Scientist: The target is a DUF4783 domain-containing protein from Chitinophagaceae: MEFIIPIKTVGKALLISGLLMSFTVMNPFNNVVSALKKGNVDELSHYFDNMVEITLPANANSYSKSQAMVILKEFFANNPVKNFRLIHKGNSGEGSSFGIGNLETEKGIYRTTFFFREKGDSFVIQELRFERKKE

The starting nanobody, numbered sequentially along its chain, is: QVQLQESGGGLVQAGGSLRLSCAASRSLSSGSDMNWYRQPPGMQRELVATIFYRGRKFYADSVKGRFTISRDRARNTVYLQMNSLKPEDTGVYYCNANVLDELTLLLEDYWGQGTQVTVSS

Modelled complex:
Amino acid sequence: MEFIIPIKTVGKALLISGLLMSFTVMNPFNNVVSALKKGNVDELSHYFDNMVEITLPANANSYSKSQAMVILKEFFANNPVKNFRLIHKGNSGEGSSFGIGNLETEKGIYRTTFFFREKGDSFVIQELRFERKKE
Amino acid sequence: QVQLQESGGGLVQAGGSLRLSCAASRSLSSGSDMNWYRQPPGMQRELVATIFYRGRKFYADSVKGRFTISRDRARNTVYLQMNSLKPEDTGVYYCNANVLDELTLLLEDYWGQGTQVTVSS
């Protein structure tokens, strides 16, 4: 849990009860949606595990975290993001969930699907799909 | 270019079951996802179930445990088995395909015309 300022500071619990009430509940969907809106790979990588599957129009592969960051930084550099609009989300109830949205870029619109699973007390991205929509 | 045809809707009493079918006019690429949506009376269309191209399945919370999506690639058909139906499940059910064109590498969306499901109390 790389971004754990709220949880670790709870060791001062009585003095920070109001702080806990003011904390934004961590929501991986909201954080991933925000990162996609920005085209921010460093923020997305917070949710990468050792391996992540990435699907792009010309290829699909499983990459290490560091390889995935390189691939995605290149993708966003070639496709500057204007916006990301989440359209659907759902879950299987076994700790897996997904989001589907439209990534609006200067080069076109990509149907973007991200798959999460629980891993301990955190969530990891299993797969990111970017599929160019016909215009 | 691809036509989707739903069938299997109808009138059923609460607690009953229906099986919807969605037949595609031709074989779809292996990279296609298939979805079921529904539109309740006076409401917006909502996603009910998805079967992704690798076979992973997802369901809306309102139908989880009661509905099952499945795909028969040999018959170009996707199914929605609906059990323990409730009046709240009433609506028009639409099949939707997200199909990757293997030549252009562009994703195309196809929609069926819909089939009415009415669940009476």
């Amino acid at each position: 849990m790389e971004f754990i300022i709220p949880i670790k500071t709870v060791g001062k619990a009585l003095l920070i009860s109001g702080l806990l009430m003011s904390f934004t509940v961590m929501n991986p969907f909201n954080n991933v949606v925000s990162a996609l809106k920005k085209g921010n790979v460093d923020e997305l990588s917070h949710y990468f595990d050792n391996m992540v599957e990435i699907t792009l129009p010309a290829n699909a592969n499983s990459y290490s975290k560091s390889q995935a960051m390189v691939i995605l930084k290149e993708f966003f550099a070639n496709n500057p993001v204007k916006n990301f609009r989440l359209i659907h989300k759902g879950n299987s109830g076994e700790g897996s969930s997904f989001g589907i949205g439209n990534l609006e870029t200067e080069k076109g619109i990509y149907r973007t699907t991200f798959f999460f699973r629980e891993k301990g007390d955190s969530f990891v991205i299993q797969e990111l799909r970017f599929e160019r929509k016909k215009e | 270019q691809v036509q989707l045809q739903e069938s299997g809707g109808g009138l059923v009493q609460a607690g009953g079951s229906l099986r919807l079918s969605c037949a595609a006019s031709r074989s779809l690429s292996s990279g296609s996802d298939m979805n079921w949506y529904r539109q309740p009376p006076g409401m917006q269309r909502e996603l009910v179930a998805t079967i992704f191209y690798r076979g992973r399945k997802f369901y809306a919370d309102s139908v989880k445990g009661r509905f099952t999506i499945s795909r028969d690639r040999a018959r170009n058909t996707v199914y929605l088995q609906m059990n323990s139906l409730k009046p709240e499940d009433t609506g028009v059910y639409y099949c939707n395909a997200n199909v990757l064109d293997e030549l252009t590498l562009l994703l195309e969306d196809y929609w069926g015309q819909g089939t009415q499901v009415t669940v009476s109390s």

Where do they meet?

Colleague: Mostly on the target's strands. Binder CDR2 covers target Phe98, Ile100 and Phe115, while the framework meets target His88. CDR3 runs alongside target Arg111 and Glu131 through Lys134. All structures and outcomes here are computed, so real binding may differ.

Scientist: What happens with binder Asp33→Glu in CDR1, Phe58→Tyr in CDR2 and Glu108→Trp in CDR3?

Colleague: Predicted affinity is about the same, so the starting design stays the incumbent. Glu33 keeps a salt bridge to target Arg111, but leaves Arg129 and the like-charged Glu131. Tyr58 still rests on target Phe98, and Trp108 lies against target Lys134 without the former salt bridge. Gains and losses could be cancelling.

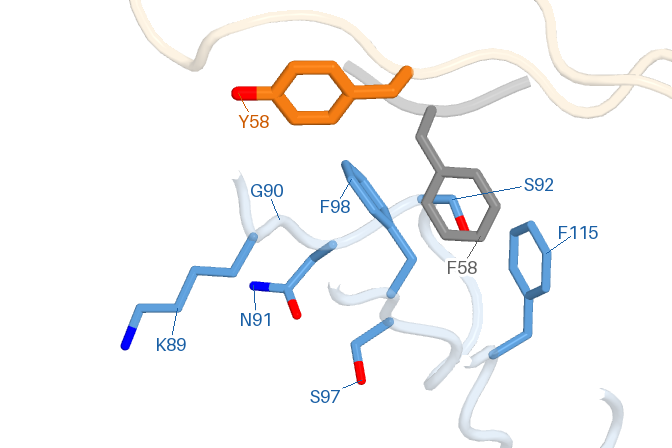
Binder Phe58→Tyr near target Gly90 and Phe98, with the old side chain gray, the new one orange and the target blue. Here and below, any dashes link polar atoms that lie close in one sampled model; the discussion ignores those that don't recur across predictions.

Scientist: And Phe52→Leu and Arg56→Asn in CDR2, with Asn98→Asp in CDR3?

Colleague: This variant is predicted to bind worse. Leu52 keeps the same hydrophobic partners, Asn56 trades target Phe115 and Gln126 for Ser92 and Phe98, and Asp98 turns a hydrogen bond with target Arg111 into a salt bridge. The binder also shifts, losing its Tyr37 hydrogen bond to target His88. No single substitution can be blamed.

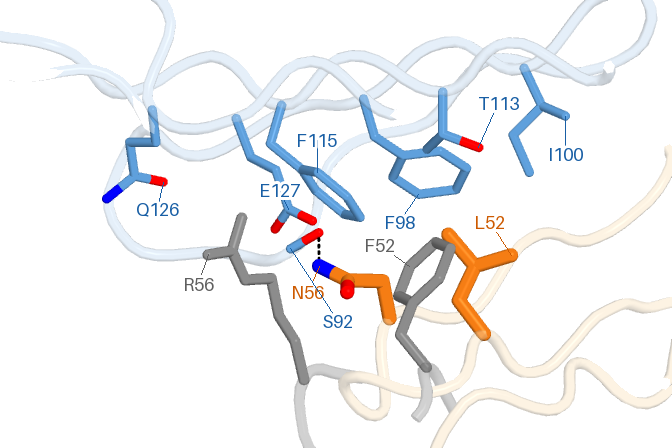
Binder Phe52→Leu and Arg56→Asn near target Ser92, Phe98, Ile100 and Phe115.

Scientist: What about Tyr53→Gly in CDR2?

Colleague: Predicted affinity hardly moves. The tyrosine lies against target Arg129 and glycine makes no lasting contact, suggesting that the ring contributes little.

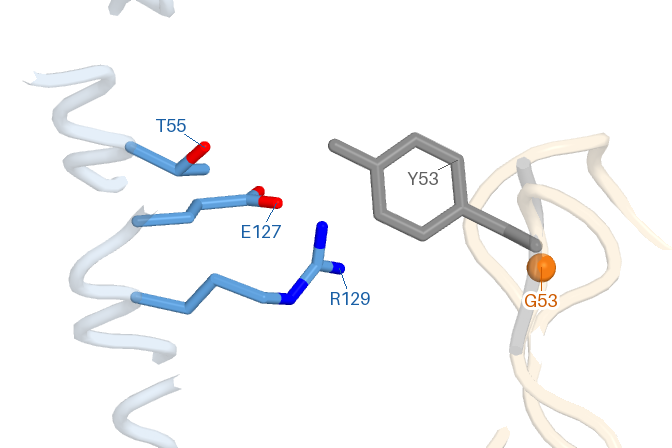
Binder Tyr53→Gly near target Arg129.

Scientist: Gly31→Trp, in CDR1?

Colleague: It is predicted to bind about as well as the incumbent. Neither residue settles against the target, so the added bulk apparently goes unused.

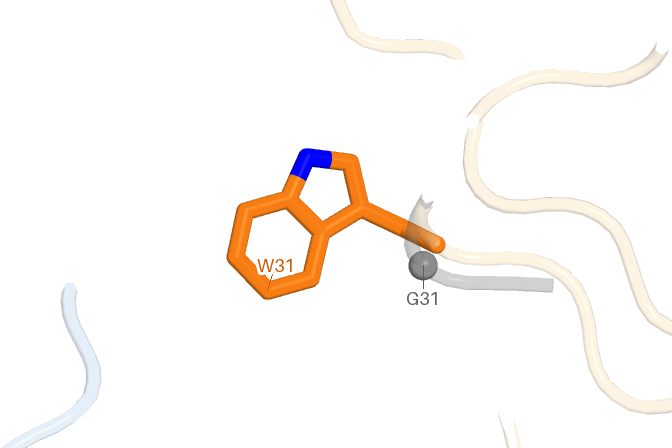
Binder Gly31→Trp, with no target residue close enough to draw.

Scientist: How does Asn98→Thr fare?

Colleague: Predicted affinity decreases. Threonine still touches target Arg111 but loses asparagine's hydrogen bond. The longer amide probably places an oxygen where the arginine can donate to it.

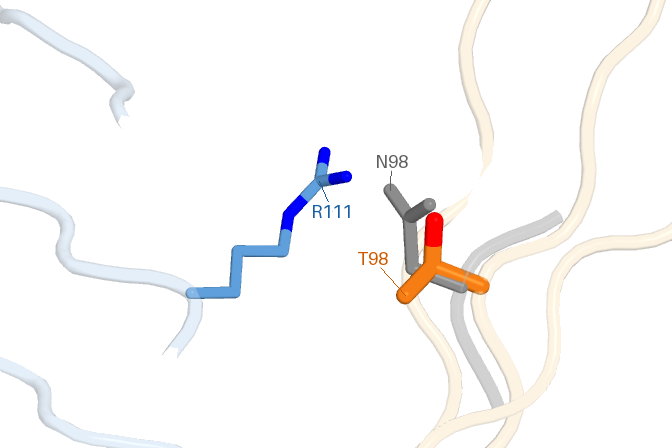
Binder Asn98→Thr beside target Arg111.

Scientist: Suppose we combine Arg56→Leu and Phe58→Asn with Leu105→Met in CDR3?

Colleague: The variant is predicted to bind far more weakly. Leu56 keeps target Phe115 but cannot hydrogen-bond to Gln126. Asn58 bonds to the backbone of target Asn91, yet offers Phe98 no aromatic ring. Met105 only grazes the target, where leucine sits against Pro57 and Ala58. Any of these could contribute.

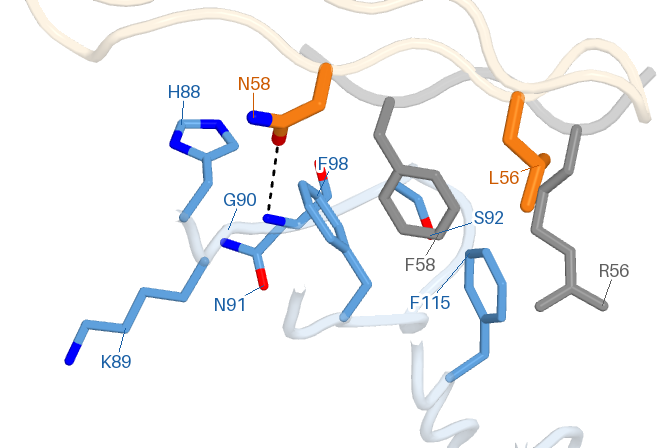
Binder Phe58→Asn and Arg56→Leu near target Asn91, Phe98 and Phe115.

Scientist: And Phe58→Gln alone?

Colleague: That is predicted to bind worse. Glutamine hydrogen-bonds to target Ser92 and still touches Phe98, but binder Phe52 loses its contact with that ring. A polar bond seems a poor exchange for the aromatic cluster.

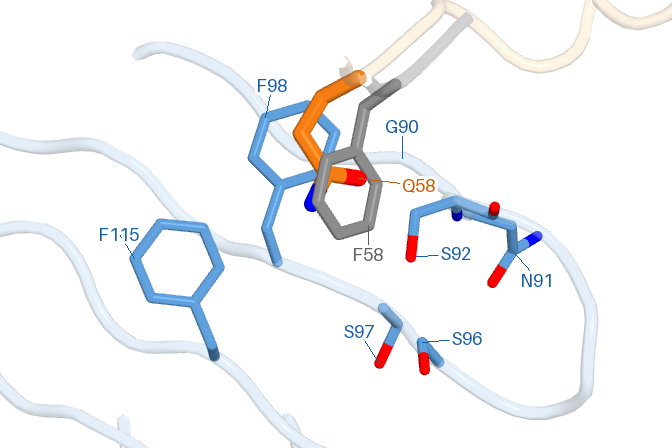
Binder Phe58→Gln near target Ser92 and Phe98.

Scientist: What of Tyr53→Asp, with Leu105→Asp and Leu107→Ala in CDR3?

Colleague: Predicted affinity falls. Asp53 leaves target Arg129, and Asp105 swaps nonpolar contact for a hydrogen bond to the backbone of target Ala58. Ala107 retains backbone bonds to target Arg132 and Lys134 but no longer reaches Arg111 or Glu131. Binder Asp109 gains a salt bridge to Arg111. Since removing Tyr53's ring is tolerated, the missing leucines are plausible causes, though the added charges may matter too.

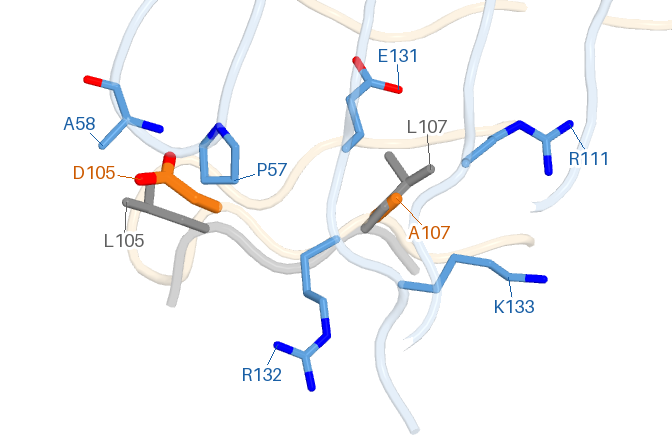
Binder Leu107→Ala and Leu105→Asp near target Pro57, Ala58, Arg111 and Glu131.

Scientist: Take Phe58→Gln together with Leu107→Tyr and Glu108→Met.

Colleague: This one is predicted to bind much worse. Its placement on the target is too uncertain to describe new contacts. Gln58 is unfavorable alone; crowding at 107 or losing Glu108's charge pairing with target Lys134 might add to that.

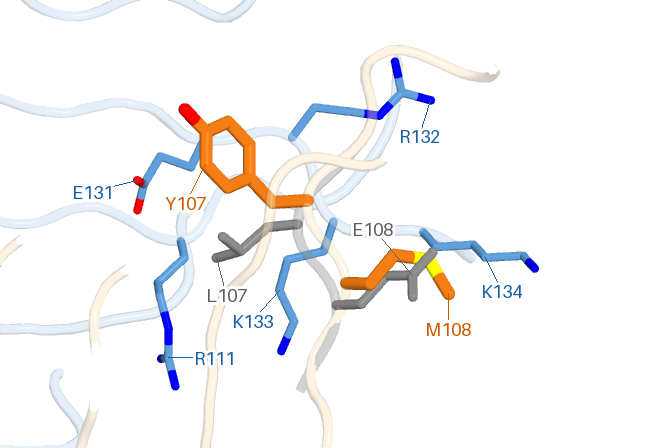
Binder Leu107→Tyr and Glu108→Met near target Arg111 and Glu131 through Lys134.

Scientist: What does Arg54→Gly do in CDR2?

Colleague: It leaves predicted affinity essentially unchanged, although the salt bridges to target Glu53 and Glu127 disappear. Such pairs may bring little net benefit when water competes for the charges.

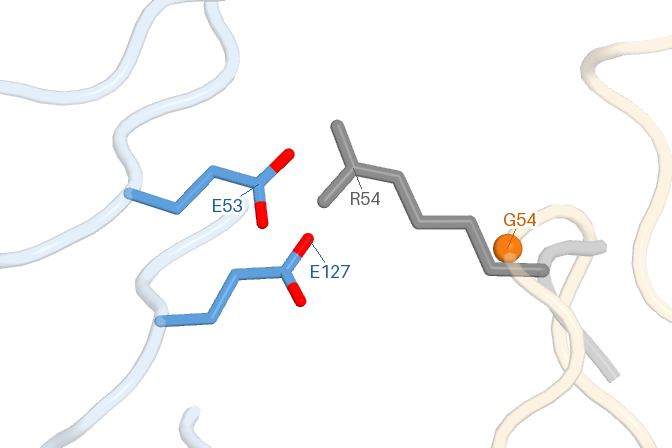
Binder Arg54→Gly near target Glu53 and Glu127.

Scientist: And Tyr59→Phe, also in CDR2?

Colleague: The variant is predicted to bind much as before. Both rings merely brush the target around Asn91, so the hydroxyl seems dispensable. Binder Lys64 picks up a contact with target Gly93, without evident benefit.

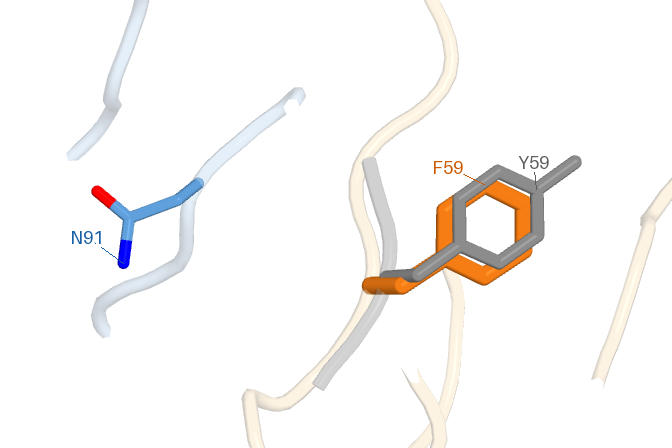
Binder Tyr59→Phe near target Asn91.

Scientist: How about Tyr59→Ile?

Colleague: It is predicted to bind more tightly and becomes the incumbent. Isoleucine gives up even the faint contact with target Asn91. Elsewhere, binder Tyr53 gains a hydrogen bond to target Thr55, and binder Asn98 no longer lies against Arg111. These contacts don't clearly explain the gain; the β-branched residue might steady the binder's strand.

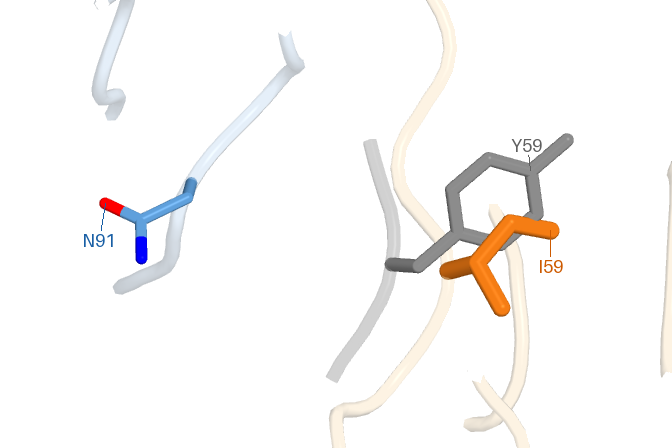
Binder Tyr59→Ile near target Asn91.

Scientist: With Ile59 in place, what about Phe58→Leu?

Colleague: Predicted affinity decreases sharply. The phenylalanine rests on target Gly90 and Phe98, whereas leucine meets Ser92, Phe98 and Phe115. Binder Phe52 loses target Phe98 and Ile100 as the neighboring contacts rearrange. Hydrophobicity alone appears insufficient here: the flat ring probably organizes the cluster.

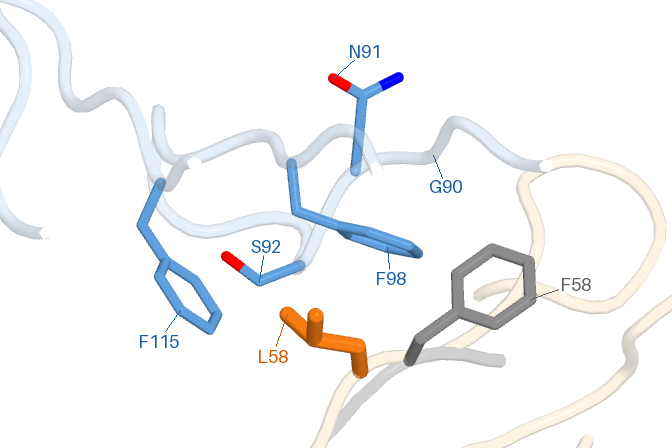
Binder Phe58→Leu near target Gly90, Ser92, Phe98 and Phe115.

Scientist: And Leu100→Val in CDR3?

Colleague: This variant is predicted to bind better, and takes over as the incumbent. Leucine has no stable target contact, but valine nestles against target Glu131. Binder Asn98 settles back against Arg111, Leu107 reaches target Lys133, and Arg56 meets target Ser92. The shorter side chain may let the loop seat more closely.

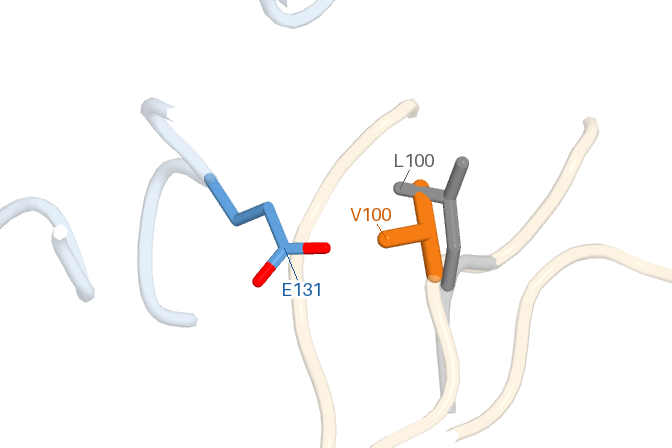
Binder Leu100→Val beside target Glu131.

Scientist: What about Ser29→Pro in CDR1, with Tyr53→Ser and Arg54→Lys?

Colleague: Predicted affinity increases, so all three are kept. Position 29 stays off the target, though proline could stiffen the loop. Ser53 only skims target Arg129, and binder Asp33 loses its salt bridge there. Lys54 pairs with target Glu53 and Glu127, whereas the incumbent's arginine reaches only Glu53. That suits this acidic patch, but glycine is tolerated at 54, and the credit cannot be assigned to one substitution.

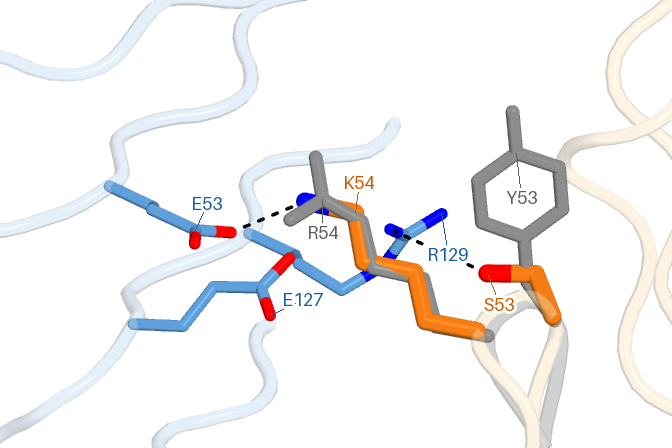
Binder Arg54→Lys and Tyr53→Ser near target Glu53, Glu127 and Arg129.

Scientist: Which design comes out best overall?

Colleague: The one carrying Ser29→Pro, Tyr53→Ser, Arg54→Lys, Tyr59→Ile and Leu100→Val. It is predicted to bind far more tightly than the start, with a confidently modelled interface: QVQLQESGGGLVQAGGSLRLSCAASRSLPSGSDMNWYRQPPGMQRELVATIFSKGRKFIADSVKGRFTISRDRARNTVYLQMNSLKPEDTGVYYCNANVVDELTLLLEDYWGQGTQVTVSS

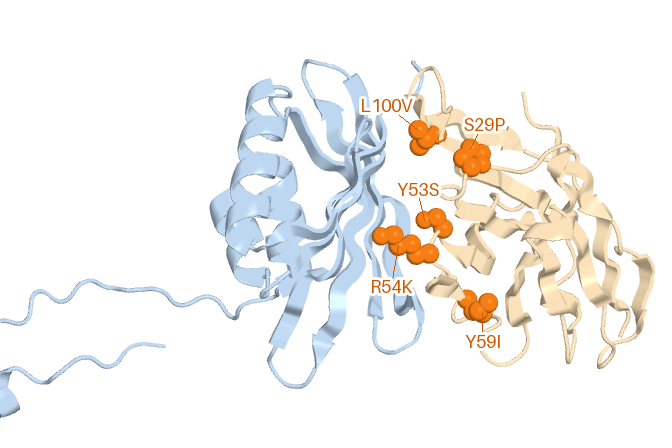
The final complex, with the target pale blue, the binder pale orange and side chains that differ from the start as orange spheres.

Scientist: So what does this target want from a binder?

Colleague: The predictions favor an aromatic ring at binder position 58 against target Phe98, and an asparagine at binder 98 hydrogen-bonding to target Arg111. They also favor compact, β-branched residues: isoleucine at 59 and valine at 100.

The best design retains Phe52 and Arg56 over the hydrophobic patch, Tyr37 and Leu47 at target His88, and Leu105 through Glu108 in CDR3, where Leu107 pairs backbone to backbone with target Arg132 and Lys134. None of these is tested alone, so their side-chain requirements are less certain. Positions 31, 53 and 54 look permissive, with lysine at 54 complementing the nearby glutamates.

The predictions argue against glutamine or leucine at 58, threonine at 98 and, more tentatively, giving up the leucines at 105 and 107. An extra hydrogen bond or salt bridge does not reliably make up for lost packing.